# Designing a nanobody against ribosome-binding factor A

Target, bacterial ribosome-binding factor A: MSVLPYKRADRVAELLKEEISRILAEEVKDPRIGMVTITRVRLTDDLRYARVYFSVMGGVQKRDQSLTGLNRAKQFIRAEIRAHTDLRYTPEVEFLYDDSLDYSERIEHLIAEIHRSKENDEA

Starting nanobody, numbered sequentially along the chain: QVQLQESGGGLVEAGGSLRLSCLGSGLTSSIVETGWFRQAPGKEREFVASIKKVTGSTNYADSVKGRFTISRDNAKNTVYLQMSSLKPEDTAVYYCAGLLLSGGGVWGQGTQVTVSS

A model of the two together, with the target as the first chain:
């Protein structure tokens, strides 16, 4: 009998992505952390190590400040994960910048400029 | 399913004030932080200010601290940017941005602010 392609590590990675996103939005107050999006989580098969990829809205200038803030908040984030999930293992967390969304944001920005120019021309 | 619409832009003399509004519509409960960015011609988009939904914590770019104030009116689903002591270098298209709990973000179309000397 075939099994779905999702593995336990993949399901836990999605849980971590959701929980880390919530923790950053609702619990963490470090001003060095910009408007951060968690883009994906890659968890090792033994569930002990998570690479947490992030992007910062509006460009790369806040990247280093955000990484510094995320690293300082790392143990708080792990404690919140432990408190709000039923995971037996709270993985170590490494935050990594995901620059693929910078390209996507540049495209979205260009599209918005085109729409604003089009609306002005039609006025 | 979340949409943001900026308003309040225009022409203002240096030293003047202007208030921008960012009206959210649709599934706005999914927004966890709202911010303002700006882009002058030929320059990269830059962060201006942001406010977190739950904590109300604010963050400002150094270039606008003490002159700009971000605030939120939850009843109106609106985030404001009060701009004071405006300078010609504040001239830009101002964009409202919303960070989603699910990850990712939404952008408004932008509103032009022009500060004449």

All structures and outcomes here are computed predictions, not measurements.

## CDR1 and CDR3

Problem 1. Binder Glu33 packs against target Met35, and binder Gly105 grazes target Met57. How does the variant with E33L and G105N compare with the starting design, our first incumbent, in predicted affinity?

Solution. It falls far short, with no reliable docked structure. Losing the acid or placing an amide beside Met57 could be responsible; the paired swaps cannot be separated.

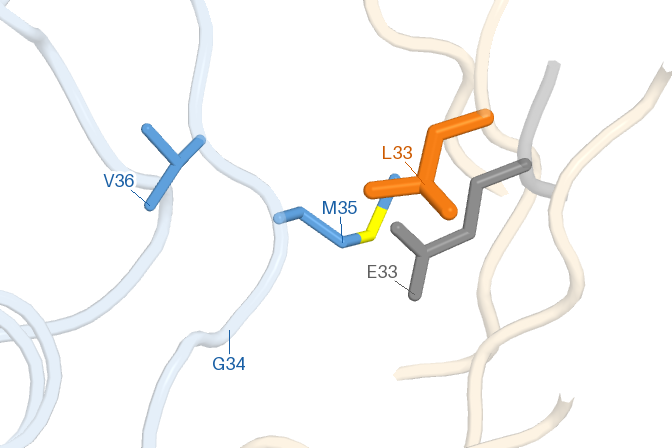
E33L near target Gly34, Met35 and Val36, with the old side chain gray, the new one orange and target residues blue. Each close-up shows one of several predicted models, with close polar atoms joined by dashes; the text follows the consensus of the predictions, so the two can differ.

Problem 2. Binder Val32 rests on Ala25 in a target helix. Does V32T raise, lower or preserve predicted binding?

Solution. It raises it, and V32T joins the incumbent. Thr32 still rests on Ala25, while binder Leu99 loses contact with target Thr37. Threonine keeps valine's branched shape and adds a hydroxyl, which may suit a partly exposed site.

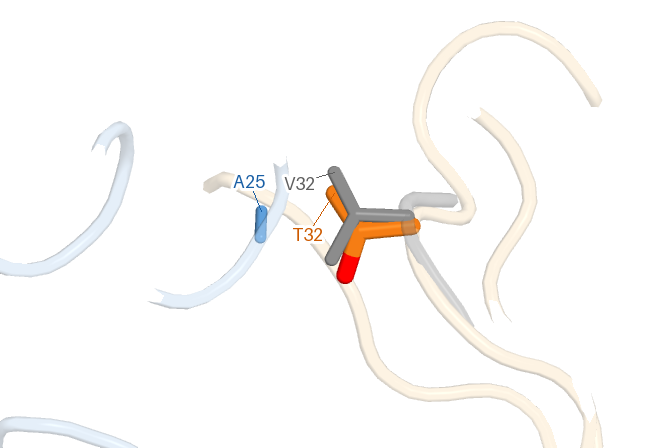
V32T beside target Ala25.

Problem 3. Binder Ala97 barely reaches target Met35 and Met57, and binder Gly103 skims target Thr37. True or false: with A97F and G103H, predicted binding stays about equal to the incumbent's?

Solution. False; it is worse. Phe97 packs against both methionines, but His103 finds no stable partner, and binder Phe37, Asn59 and Leu99 each lose a contact. The added bulk may displace the binder.

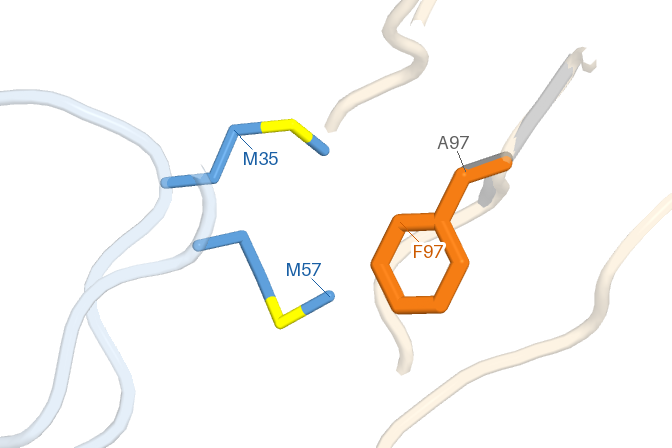
A97F near target Met35 and Met57, with the old binder superposed on the new pose.

Problem 4. Binder Glu33 lies against target Met35. Does E33N improve or worsen predicted binding?

Solution. It worsens it. Asn33 still touches Met35, and contacts elsewhere shift, including a new hydrogen bond from binder Lys52 to the target's Val28 backbone. These changes do not explain the decline, though the missing negative charge might.

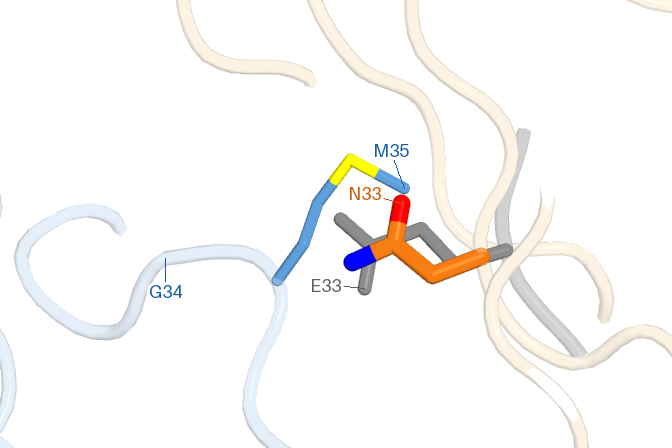
E33N beside target Gly34 and Met35.

Problem 5. Binder Gly35 lightly touches target Met35, and binder Gly98 brushes both Met35 and Met57. Would G35I with G98Y help or hurt the modelled interaction?

Solution. They hurt it badly, and no convincing complex emerges. One or both glycines may leave room that the target's methionines need.

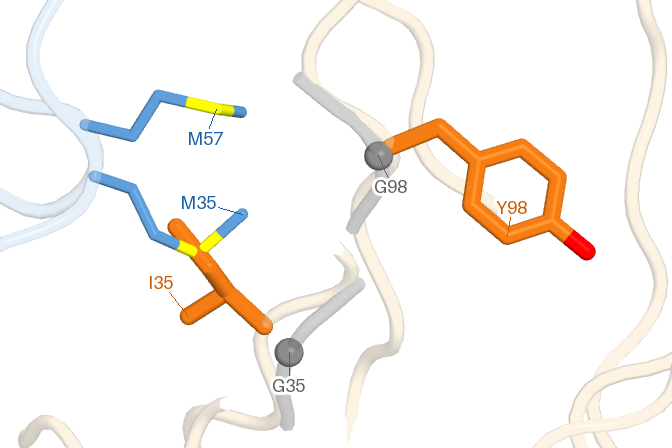
G35I and G98Y near target Met35 and Met57, with the variant superposed on the earlier design's pose.

## CDR2 and the methionine patch

Problem 6. Binder Ser57 only grazes target Lys29, as binder Gly105 does target Met57. How does the variant with S57T and G105V compare with the incumbent in predicted affinity?

Solution. It outperforms it, and both swaps carry forward. Thr57 packs against target Lys29 and Pro31, and Val105 against Met57. These small additions of nonpolar surface may outweigh the contacts lost elsewhere, including binder Lys52's hydrogen bond to the target's Leu24 backbone. Neither swap can claim the gain alone.

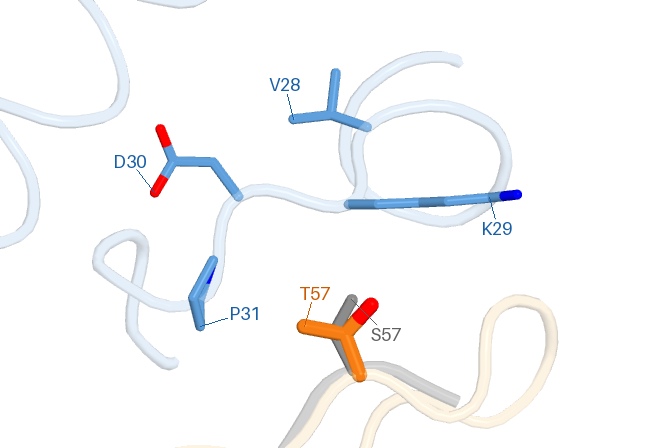
S57T beside target Val28 through Pro31, with the old binder superposed on the new pose.

Problem 7. Consider T57F, where the binder's threonine sits against target Lys29 and Pro31. Does it raise, lower or preserve predicted binding?

Solution. It lowers it sharply. Phe57 also reaches target Asp30, and binder Lys52 regains its bond to Leu24, but binder Asn59 loses a hydrogen bond to target Lys62. The ring may be too large to let the rest of CDR2 settle.

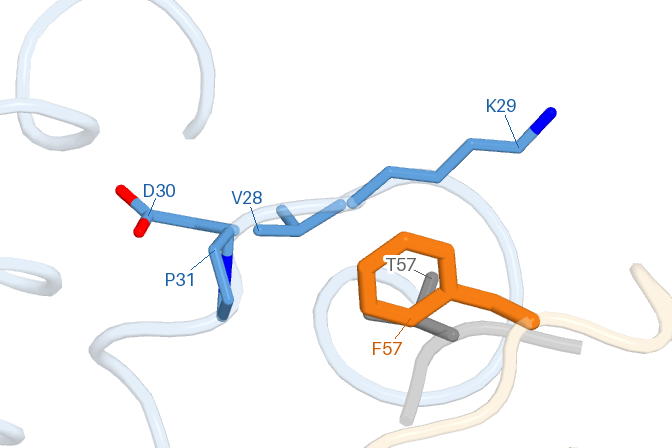
T57F beside target Val28, Lys29, Asp30 and Pro31.

Problem 8. Binder Glu33 and Ser50 both contact target Met35. True or false: the variant with E33P and S50F is expected to bind about as well as the incumbent?

Solution. False; it is expected to bind worse. Both new residues touch Met35, and Phe50 also reaches target Gly34. Binder Thr57 trades its packing on target Lys29 for a hydrogen bond to that residue's backbone. Lost charge, proline's rigidity or crowding by the ring could each contribute.

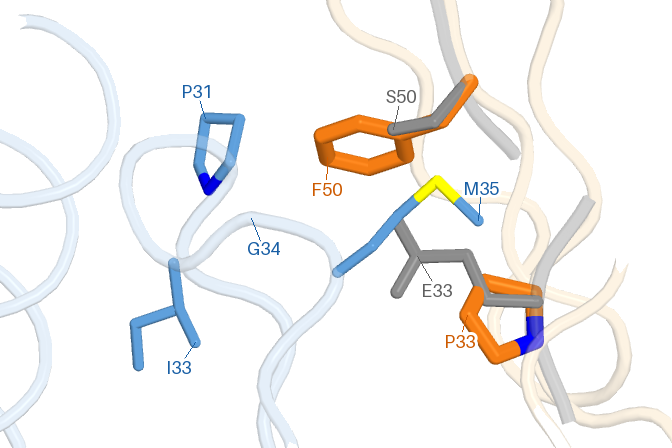
S50F and E33P near target Pro31, Ile33, Gly34 and Met35.

Problem 9. Binder Val105 leans on target Met57. Does V105F improve or worsen predicted binding?

Solution. It worsens it, even though Phe105 spans Met35 and Met57 and binder Leu99 picks up target Val36. Aromatic rings often pair well with methionine, so the contacts give no clear explanation. A compact side chain may simply fit with less strain.

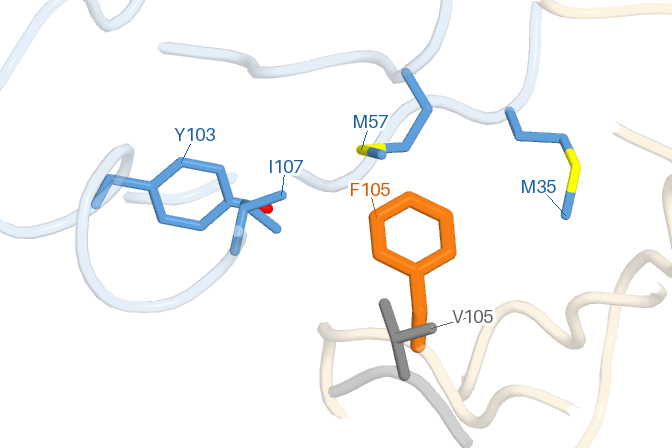
V105F with target Met35, Met57, Tyr103 and Ile107.

Problem 10. Binder Thr57 contacts target Lys29 and Pro31. Would T57D help or hurt the modelled interaction?

Solution. It hurts greatly. Asp57 keeps the Lys29 contact without forming a salt bridge, and loses Pro31. This spot seems to prefer a small neutral group, perhaps because a carboxylate is costly to pull out of water and target Asp30 is nearby.

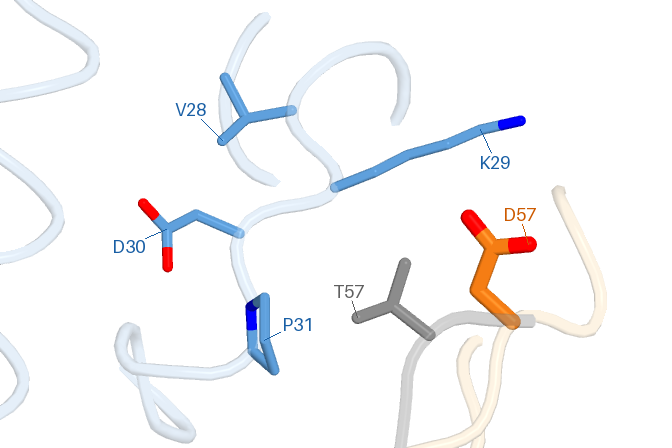
T57D beside target Val28, Lys29, Asp30 and Pro31.

## Target Met35 and its surroundings

Problem 11. Binder Glu33 and Leu99 both press on target Met35. How does the variant with E33M and L99R compare with the incumbent in predicted affinity?

Solution. It falls far below it, with no trustworthy binding arrangement. Arginine brings a positive charge to a nonpolar contact, and methionine removes the acid at 33; either could be disruptive.

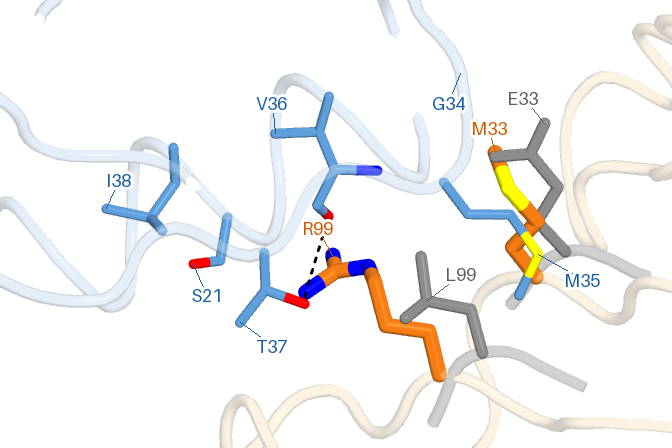
L99R and E33M near target Ser21 and Gly34 through Ile38.

Problem 12. Binder Asn59 hydrogen-bonds to target Lys62 and the Pro31 backbone, while binder Gly103 skims target Thr37. Do N59Q and G103Q together raise, lower or preserve predicted binding?

Solution. They lower it. Gln59 keeps both bonds, adds one to the target's Ile33 backbone and packs on Pro31; Gln103 hardly meets Thr37. The contacts do not account for the loss, which might reflect the cost of ordering a longer side chain or of replacing a loop glycine.

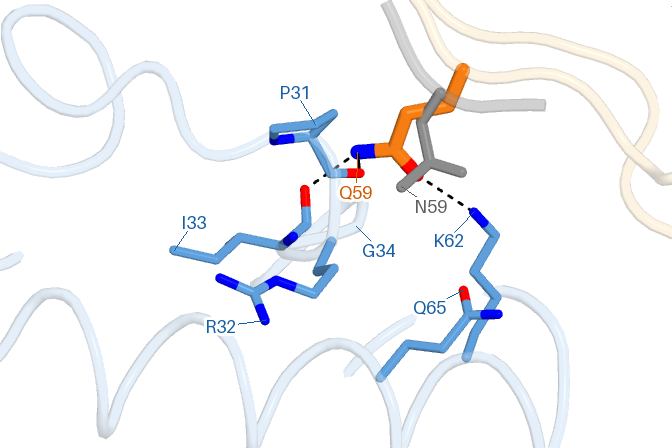
N59Q with target Pro31 through Gly34, Lys62 and Gln65.

Problem 13. Binder Leu99 packs against target Met35. True or false: L99W leaves predicted binding about equal to the incumbent's?

Solution. False; it is much worse, and no dependable pose is found. This lone swap suggests that being hydrophobic is not enough. Tryptophan, like the arginine in step 11, is probably too large for the space.

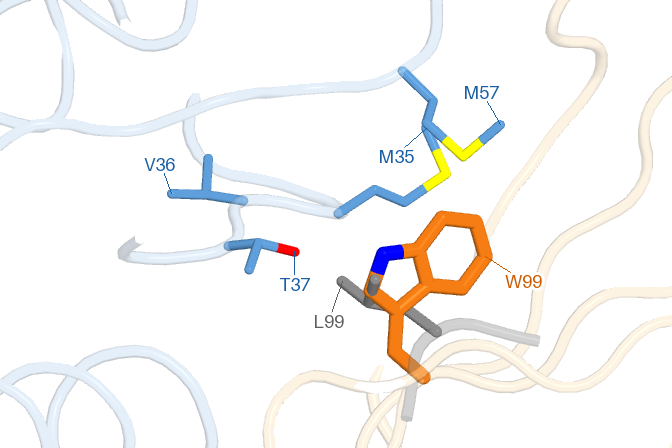
L99W near target Met35, Val36, Thr37 and Met57.

Problem 14. Binder Thr32 rests on target Ala25, and binder Gly35 just brushes target Met35. Do T32A and G35E together improve or worsen predicted binding?

Solution. They worsen it greatly, leaving the docking uncertain. Alanine may be too short to reach Ala25, and glutamate may bury a charge against Met35. As in step 5, a side chain at binder position 35 accompanies a large loss, though neither step isolates it.

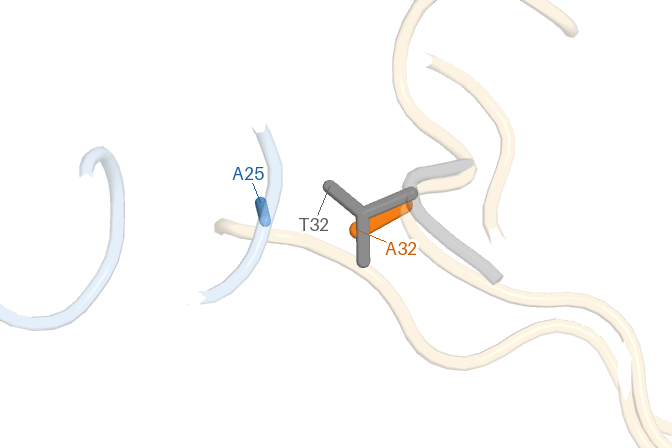
T32A beside target Ala25, with the variant superposed on the earlier design's pose.

Problem 15. Binder Glu33 touches target Met35, while binder Leu100 has no lasting contact with the target. Would E33D with L100F help or hurt the modelled interaction?

Solution. They help, and both enter the incumbent. Asp33 stays on Met35, Phe100 remains without a stable partner, and binder Lys52 gains a hydrogen bond to the target's Gly34 backbone. Aspartate keeps the charge that the similarly sized asparagine lacked and might help position Lys52, but Phe100 could also contribute by shaping CDR3.

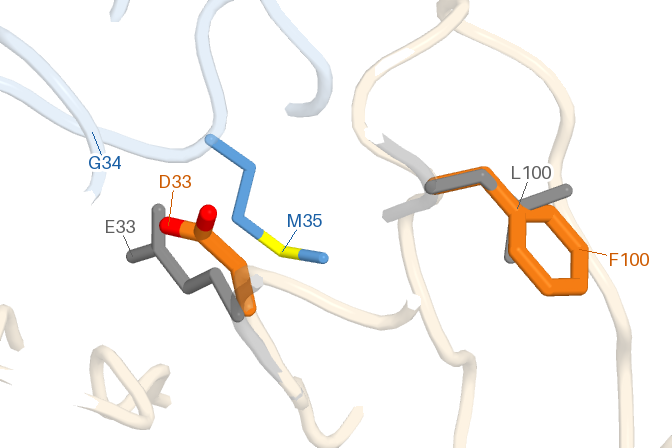
E33D and L100F, with target Gly34 and Met35.

Problem 16. Binder Ser50 contacts target Met35, and binder Gly103 grazes target Thr37. How does the variant with S50P and G103A compare with the incumbent in predicted affinity?

Solution. It falls far short. The new residues keep the same partners, but hydrogen bonds disappear from binder Lys52 to target Gly34, and from binder Asn59 and Tyr60 to target Lys62. Proline may distort the strand leading into CDR2, although losing Gly103 could matter too.

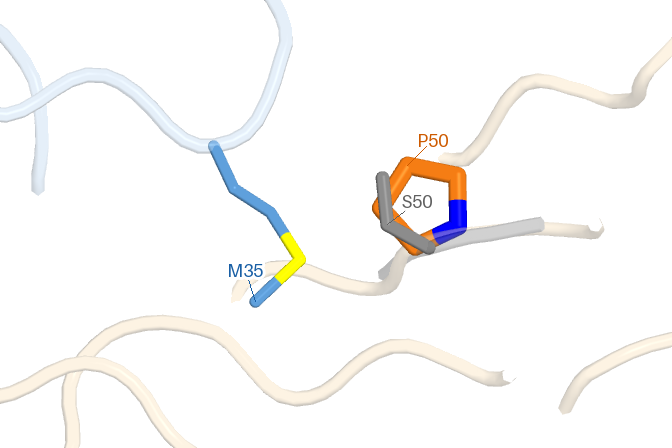
S50P beside target Met35.

## The whole interface

The best design comes from step 15 and carries V32T, E33D, S57T, L100F and G105V. It is predicted to bind far better than the start, with a confidently modelled interface.

Final nanobody: QVQLQESGGGLVEAGGSLRLSCLGSGLTSSITDTGWFRQAPGKEREFVASIKKVTGTTNYADSVKGRFTISRDNAKNTVYLQMSSLKPEDTAVYYCAGLFLSGGVVWGQGTQVTVSS

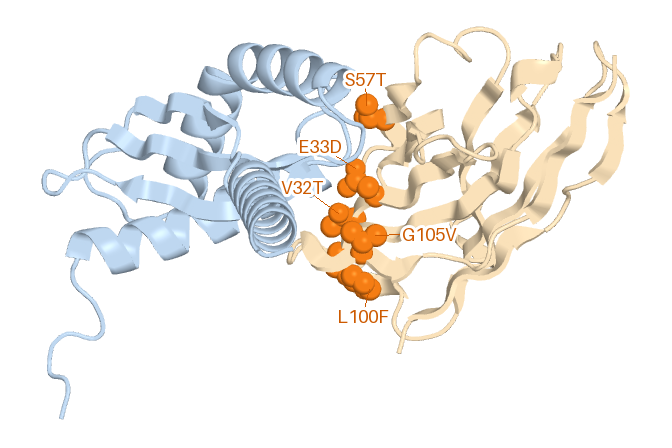
The final complex, with the target pale blue, the binder pale orange and side chains that differ from the start as orange spheres.

The predictions favor a close, uncrowded fit around target Met35 and Met57. Binder Phe37, Ser50, Leu99 and Trp107 cover this patch, along with a compact nonpolar valine at 105. Position 33 does best with an acid, aspartate in the best design.

Along the edges, the predictions favor small neutral side chains: threonine at binder position 32 against target Ala25, and at 57 against target Lys29 and Pro31. Binder Lys52, Asn59 and the Tyr60 backbone supply hydrogen bonds to the target's Pro31 and Gly34 backbone and to Lys62.

The clearest things to avoid are aromatic rings at binder positions 57, 99 and 105, aspartate at 57 and asparagine at 33. On the weaker evidence of paired swaps, the predictions also favor keeping Ser50, Ala97 and the glycines at 35, 98 and 103. Against this target, extra contact gained through bulk repeatedly comes with weaker predicted binding.